The target was a Pyrobaculum protein described as "conserved within P. aerophilum", or possibly one domain of it: MELYFAFKKDPPKEWEGITGVKAVRADQLSSIEGKFVVVVGDRELAERLRVGYLSEEEAQEFLEFLKRKLAGQAQ

The starting binder was an antibody Fv: VH: QITLKESGPTLVKPTQTLTLTCTFSGFSLEADMAGISWIRQPPGKALEWLASIWEYGAKRNNPSLKSRLTVTKDTSKNQVVLTMTNMDPVDTATYYCARSPFFTLLSNSFDVWGQGTLVTVSS VL: DIQMTQSPSSLSTSVGDRVTITCRASQGISSSLAWYQQKPGKAPKLLIYAADDLQSGVASRFSGSGSGTDFTFTISSLQPEDVATYFCQQTYSSPYTFGQGTKLEIK

The predicted pose of the binder on its target:
């Protein structure tokens, strides 16, 4: 199952090319069925969709973790 | 089967530093993107969240305790350690560690708890 | 900090009765609320998350509702094993705070 990070606006470009996650605009999701979705920075939207929520700060911390993992694998 | 267990001293003198270890099994901080949280409960009083640490390195401390708290992890041993400085009799409580899920509606809830350990602070 | 206020502080009722416990947040927390059960000498057990979602393995007689500042926890038909203290917790923002608890007893 693939992890989706849904944003109210265009996702920041630093989310592009991260293995194992997809960053999308929330309005570009046709359905959340069969997806693991986390909404970033919009609690009301997360509640309406009944999916997980991360603040922008929490999402940034997670992104930095993923970048470190990928960089460590380049050894 | 997921389990967590708190270990450390049960009696501490005022001003000493408390070190508690949470040892867990049945899940991985790394594989499950999970966190460990510390919560305490003074006798007959409400639960108080102390600190959380997640695999991705995020840490949160209760600001009411300021810099008294340090939380660290050792994923190779399946352990998380809480250090709390300058203990006082008001810190007497049962201390719990609990799993904090990530990526779900369970976020910032505590879905599996250890049995707890009573720490008494007395001269 | 977000304060959580539970009502009542204690409740005594009969097996089979409907039990209602309320929790009020000092500011809006949308649906970011959890309910816990704690029996004497035991760790808390998560029953409800996200205000109304039942945790896996929890009996269907337990339910939750509410959004914003006012939340309700319900036991549809009280069973003897439900004697415990019940706590709400906001999961909205740190510091994550708990209600003071509601002690439930059987008369």
């Amino acid at each position: 199952m693939e992890l989706y990070f849904a944003f109210k606006k265009d996702p920041p470009k630093e989310w592009e090319g991260i293995t194992g996650v997809k960053a999308v605009r929330a309005d570009q999701l046709s359905s959340i069925e069969g997806k693991f979705v986390v909404v970033v920075g919009d609690r009301e939207l997360a509640e309406r969709l009944r999916v997980g929520y991360l603040s922008e700060e929490e999402a940034q911390e997670f992104l930095e973790f993923l970048k470190r993992k990928l960089a460590g694998q380049a050894q | 089967q997921i389990t967590l267990k708190e270990s450390g001293p049960t009696l501490v003198k005022p001003t000493q530093t408390l070190t508690l270890t949470c040892t867990f099994s049945g899940f991985s901080l790394e594989a499950d993107m999970a966190g460990i949280s510390w919560i305490r409960q003074p006798p007959g009083k409400a639960l108080e969240w102390l600190a959380s640490i997640w695999e991705y390195g995020a840490k949160r401390n209760n600001p009411s305790l300021k810099s008294r708290l340090t939380v660290t992890k050792d994923t190779s041993k399946n352990q998380v350690v809480l250090t709390m400085t300058n203990m006082d009799p008001v810190d007497t409580a049962t201390y719990y560690c609990a799993r904090s899920p990530f990526f779900t509606l369970l976020s910032n809830s505590f879905d599996v708890w250890g049995q707890g350990t009573l720490v008494t602070v007395s001269s | 900090d977000i304060q959580m206020t539970q009502s009542p502080s204690s409740l005594s009722t009969s097996v089979g009765d409907r039990v209602t416990i309320t929790c009020r947040a000092s500011q809006g927390i949308s649906s970011s609320l959890a309910w816990y059960q704690q029996k004497p000498g035991k760790a808390p057990k998560l029953l409800i998350y996200a205000a109304d979602d039942l945790q896996s393995g929890v009996a269907s007689r337990f339910s939750g509702s509410g959004s914003g500042t006012d939340f309700t926890f319900t036991i549809s038909s009280l069973q003897p094993e439900d004697v415990a203290t019940y706590f709400c917790q906001q999961t909205y923002s740190s510091p994550y705070t708990f209600g003071q608890g509601t002690k439930l007893e059987i008369k």

Binder residues are marked VH or VL and numbered sequentially along each chain, not by an antibody numbering scheme. All structures and binding outcomes were computed predictions, with no measurements behind them.

The target site combined a hydrophobic patch, including strand residues Leu3, Phe36 and Val38 and helical Phe62 and Phe65, with charged residues such as Arg43, Glu47, Arg50 and Glu61. At the start, the VH loops covered the patch and VH Arg60 paired with target Glu61, while VL met target Arg43, Glu47 and Arg50. Each variant carried one replacement in the working design, the best design up to that point.

With VH p.Phe102Met in CDR-H3, predicted affinity rose. Phenylalanine had rested against target Leu54, whereas methionine only grazed target Phe36. Its neighbour VH Phe103, however, gained a contact with target Phe5, so the more flexible side chain may have let the adjacent ring settle into the patch. The replacement was kept.

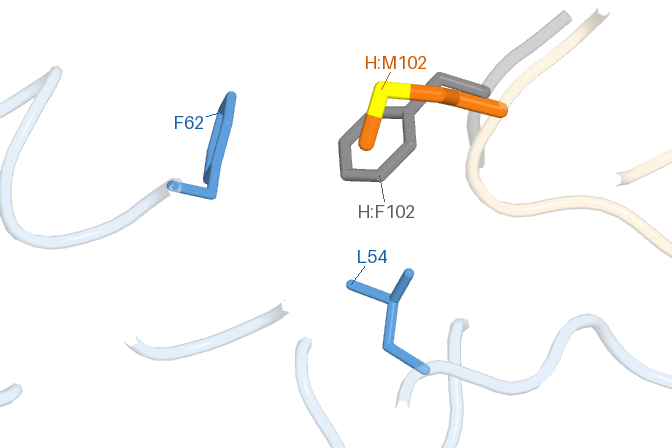
VH p.Phe102Met is shown with target Leu54 and Phe62, the old side chain in gray, the new one in orange and the target residues in blue. The close-ups each come from a single predicted structure, whose polar contacts are dashed; a bond that most other predictions lack is treated as absent in the text.

The VL p.Tyr92Asp variant, altered in CDR-L3, was expected to bind far more weakly than the working design. Tyrosine had lain against target Arg43 and made a backbone hydrogen bond to it. Aspartate could not be placed reliably, so no new contacts explained the loss, although an acid near arginine might have seemed a natural match. Tyrosine was retained.

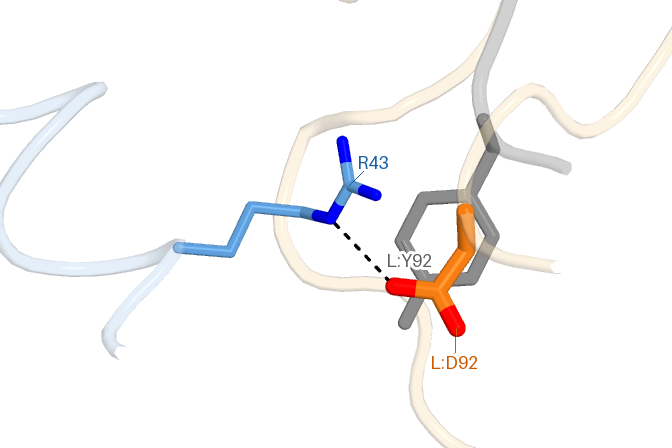
VL p.Tyr92Asp is shown with target Arg43.

VH p.Leu105Arg in CDR-H3 produced far tighter predicted binding. Arginine preserved leucine's packing against target loop residues Arg50 and Val51 and added a salt bridge to target Glu47. Its long hydrocarbon stem and charged tip apparently suited this mixed surface well enough to outweigh the nearby positive charge of Arg50. This variant became the working design.

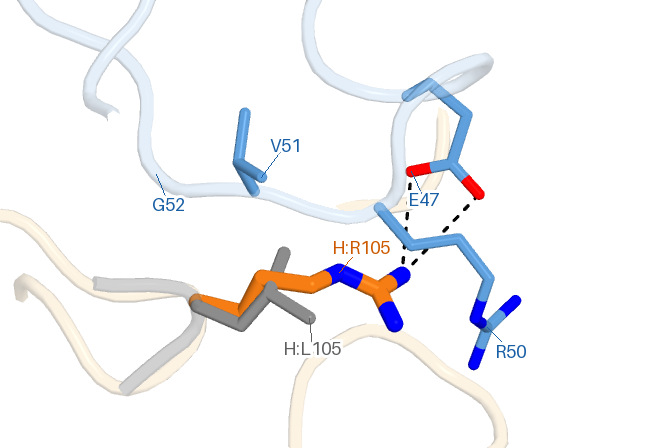
VH p.Leu105Arg is shown with target Glu47, Arg50, Val51 and Gly52.

For VH p.Arg105Ile, modelled binding worsened greatly. Isoleucine still touched target Arg50 but lost the Glu47 salt bridge and the Val51 contact, and VH Phe103 lost its contact with target Phe36. A short, branched side chain probably lacked both the reach and the charge for this position. Arginine stayed.

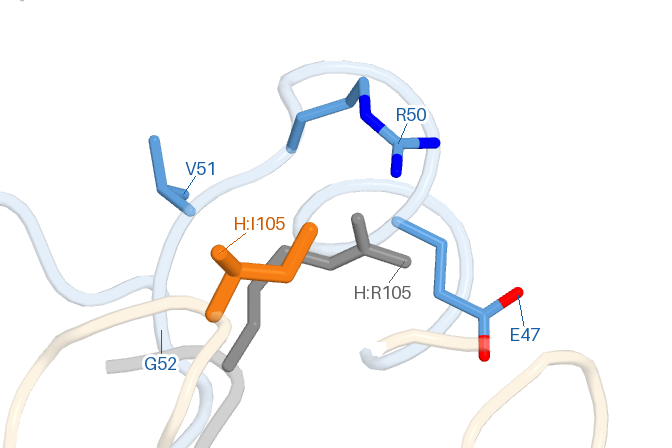
VH p.Arg105Ile is shown with target Glu47, Arg50, Val51 and Gly52.

With VH p.Glu55Phe in CDR-H2, computed affinity increased. Glutamate had touched target Phe65 in the starting design but by now had no stable partner. Phenylalanine packed against target Phe62, and VH Met33 gained a contact with target Phe36. An aromatic ring presumably suited this nonpolar surface better than an unpaired charge, which is costly to shield from water. The replacement was carried forward.

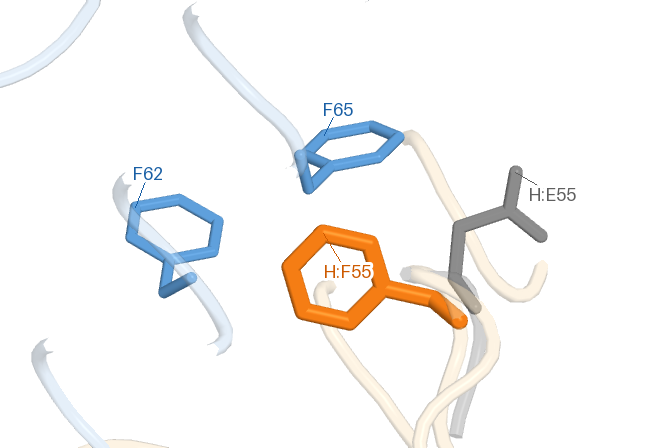
VH p.Glu55Phe is shown with target Phe62 and Phe65.

The VL p.Tyr92Asn variant was predicted to bind about as tightly as the working design. Asparagine kept the backbone hydrogen bond to target Arg43 and exchanged tyrosine's packing for further hydrogen bonding, while VL Ser32 also bonded to Arg43. These polar contacts may have compensated for the missing ring. The replacement was not adopted.

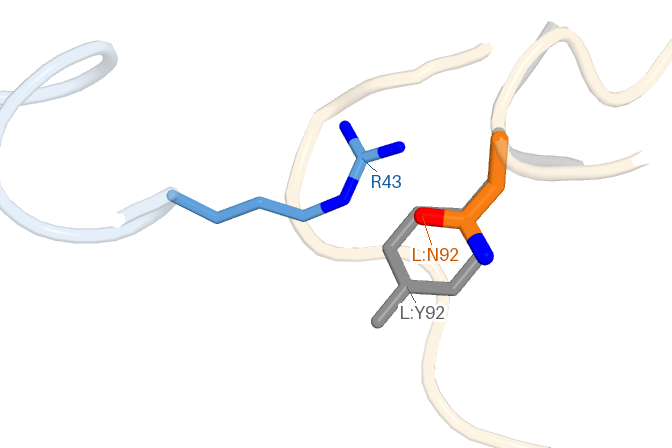
VL p.Tyr92Asn is shown with target Arg43.

VL p.Ser30Thr in CDR-L1 gave roughly equivalent predicted binding. Serine had made no lasting contact, whereas threonine lay against target Glu47. Hydrogen bonds were gained from the VL Ser31 backbone to Glu47 and from VL Tyr92 to target Arg43, but VH Arg105 lost its salt bridge to Glu47. Gains and losses may have cancelled, and serine remained.

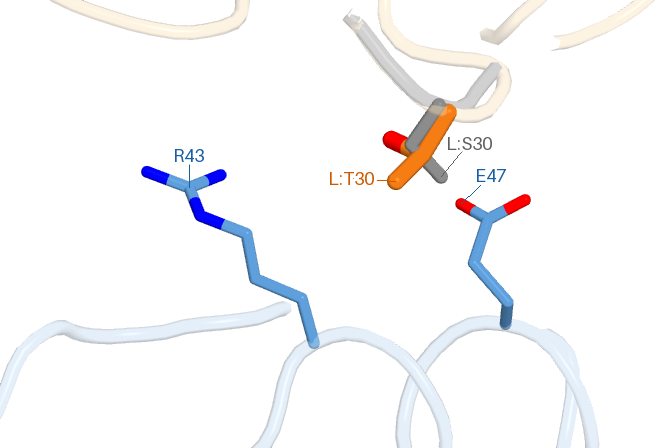
VL p.Ser30Thr is shown with target Arg43 and Glu47.

For VH p.Tyr56Val in CDR-H2, modelled binding held about level. Like tyrosine, valine contacted target Glu61, Phe62 and Phe65, and it added a backbone hydrogen bond to target Arg68. VH Glu30 and VH Phe55 also reached Phe65, and VH Ala58 reached Glu61. A smaller nonpolar residue thus seemed able to cover this helix with help from its neighbours. The working design kept tyrosine.

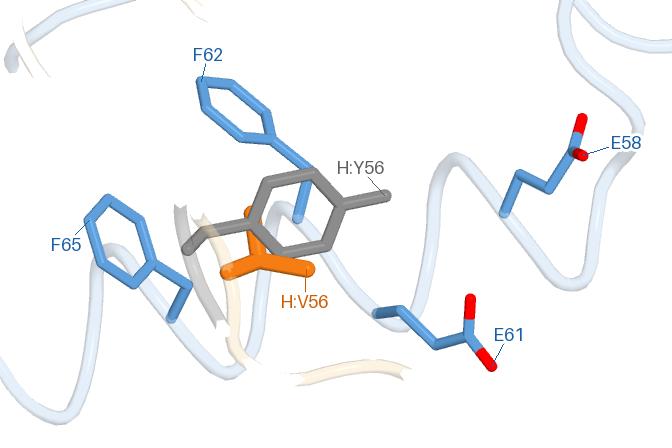
VH p.Tyr56Val is shown with target Glu58, Glu61, Phe62 and Phe65.

With VL p.Ser30Arg, predicted affinity stayed about where it was. Unlike the unengaged serine, arginine lay against target Arg43 and Glu44 and formed a salt bridge with target Glu47. VH Arg105 lost its own bridge to that glutamate, suggesting that one ion pair had merely displaced another. The variant was set aside.

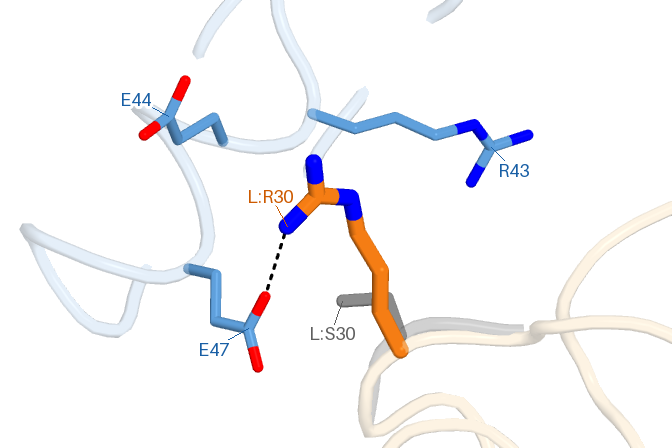
VL p.Ser30Arg is shown with target Arg43, Glu44 and Glu47.

The VL p.Ser30Lys variant was expected to bind about as well as the working design. Where serine had lacked a partner, lysine touched target Arg43, Glu44 and Glu47 and formed a salt bridge with Glu44. VL Ser31 gained a backbone hydrogen bond to Glu47, but the VH Arg105 salt bridge again disappeared, perhaps offsetting these additions. Serine was retained.

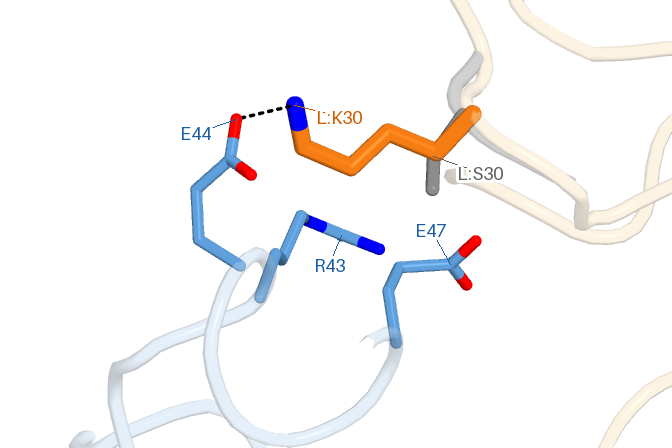
VL p.Ser30Lys is shown with target Arg43, Glu44 and Glu47.

VH p.Arg105Tyr produced looser computed binding. Tyrosine maintained contact with target Arg50 but gave up the Glu47 salt bridge and the packing against Val51. Together with the leucine and isoleucine results, this suggested that bulk could not substitute for a long, positively charged side chain. Arginine was kept.

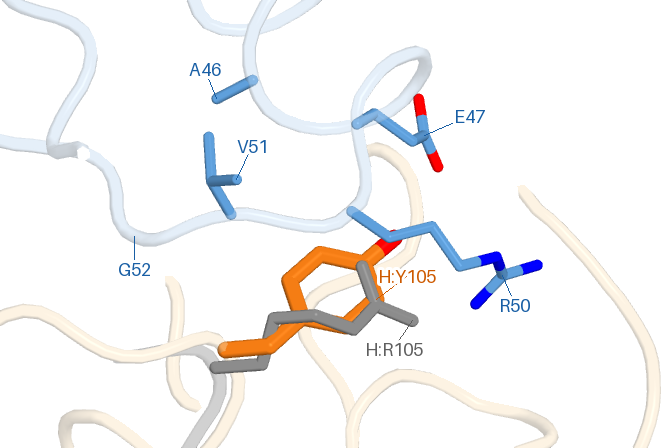
VH p.Arg105Tyr is shown with target Ala46, Glu47, Arg50, Val51 and Gly52.

For VL p.Ser30Ile, predicted binding was essentially unchanged. Isoleucine made contacts that serine had not, with target Arg43, Glu44 and Glu47, and VH Ala58 met target Glu61. Here the VH Arg105 salt bridge survived, yet no benefit followed, so extra packing on this charged surface was probably worth little. The replacement was not carried forward.

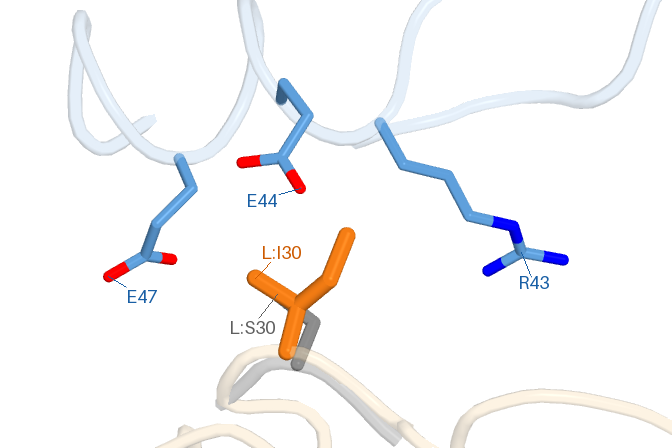
VL p.Ser30Ile is shown with target Arg43, Glu44 and Glu47.

With VL p.Tyr92Gln, computed affinity remained much the same. Glutamine reproduced tyrosine's packing and backbone hydrogen bond with target Arg43, and VL Ser32 added a hydrogen bond to that residue. Since both neutral amides were tolerated, the aspartate result more plausibly reflected its negative charge than the loss of the ring. Tyrosine stayed in place.

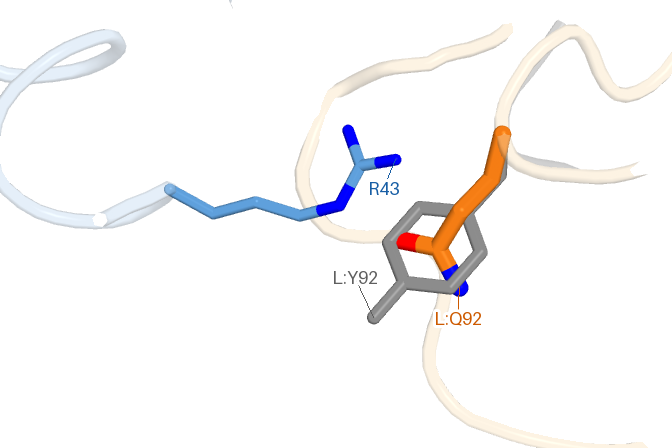
VL p.Tyr92Gln is shown with target Arg43.

The VH p.Phe103Ala variant, altered in CDR-H3, was predicted to bind more weakly than the working design. Phenylalanine had nestled among target Leu3, Phe5, Phe36, Val38, Leu54 and Phe62, whereas alanine reached only Phe36 and Val38. A methyl group probably left much of the patch uncovered, and a new contact between VH Phe55 and target Phe65 did not make up the difference. Phenylalanine was retained.

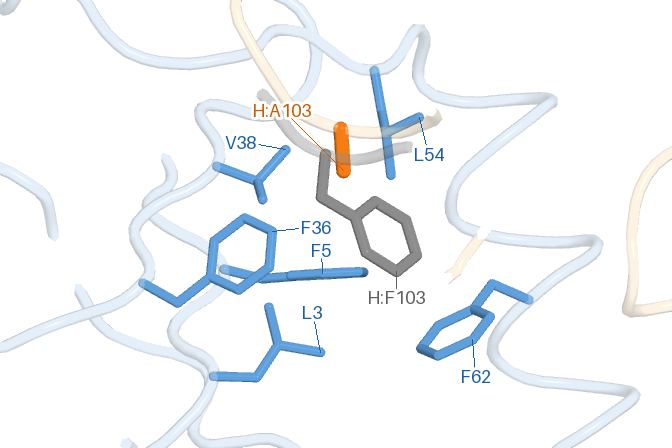
VH p.Phe103Ala is shown with target Leu3, Phe5, Phe36, Val38, Leu54 and Phe62.

VH p.Ser107Lys in CDR-H3 produced tighter modelled binding. Serine had no persistent contact, but lysine formed a salt bridge with target Glu58 and a hydrogen bond to the backbone of target Tyr53. VH Met102 also gained packing against target Leu54. Unlike the basic residues tried at VL position 30, this one added an ion pair without costing another, which may explain the gain. The replacement was kept.

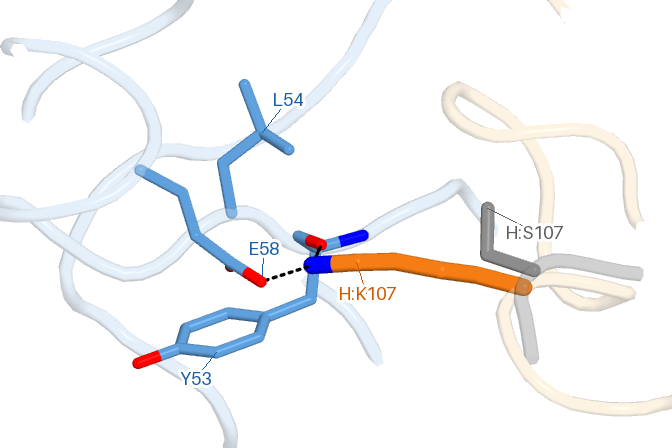
VH p.Ser107Lys is shown with target Tyr53, Leu54 and Glu58.

The best design of the series combined p.Glu55Phe, p.Phe102Met, p.Leu105Arg and p.Ser107Lys in VH with an unchanged VL, and was predicted to bind far more tightly than the starting Fv: VH: QITLKESGPTLVKPTQTLTLTCTFSGFSLEADMAGISWIRQPPGKALEWLASIWFYGAKRNNPSLKSRLTVTKDTSKNQVVLTMTNMDPVDTATYYCARSPMFTRLKNSFDVWGQGTLVTVSS VL: DIQMTQSPSSLSTSVGDRVTITCRASQGISSSLAWYQQKPGKAPKLLIYAADDLQSGVASRFSGSGSGTDFTFTISSLQPEDVATYFCQQTYSSPYTFGQGTKLEIK

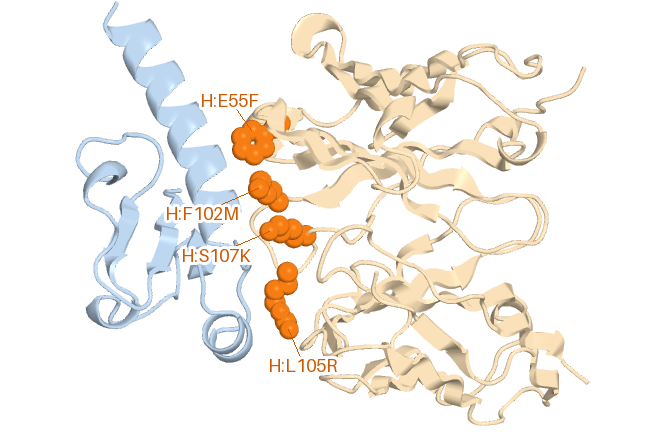
The final complex is shown with the target in pale blue, the binder in pale orange and the side chains that differ from the start as orange spheres.

Against this target, the predictions favored a hydrophobic center flanked by complementary charges. The center called for a large nonpolar side chain, phenylalanine, at VH 103, supported by phenylalanine rather than glutamate at VH 55 and methionine rather than phenylalanine at VH 102. Either tyrosine or valine served at VH 56. Around it, long basic side chains were preferred at VH 105 and VH 107, facing target Glu47 and Glu58. Salt bridges from VH Arg60 to target Glu61, and from VL Asp52 and Asp53 to target Arg50, completed the modelled rim, although those positions were not varied. VL 92 accepted tyrosine, asparagine or glutamine, each preserving the backbone hydrogen bond to target Arg43.

The predictions argued against aspartate at VL 92, alanine at VH 103 and the uncharged residues tried at VH 105. They gave no reason to enlarge VL Ser30, where additional contacts brought no expected gain in affinity.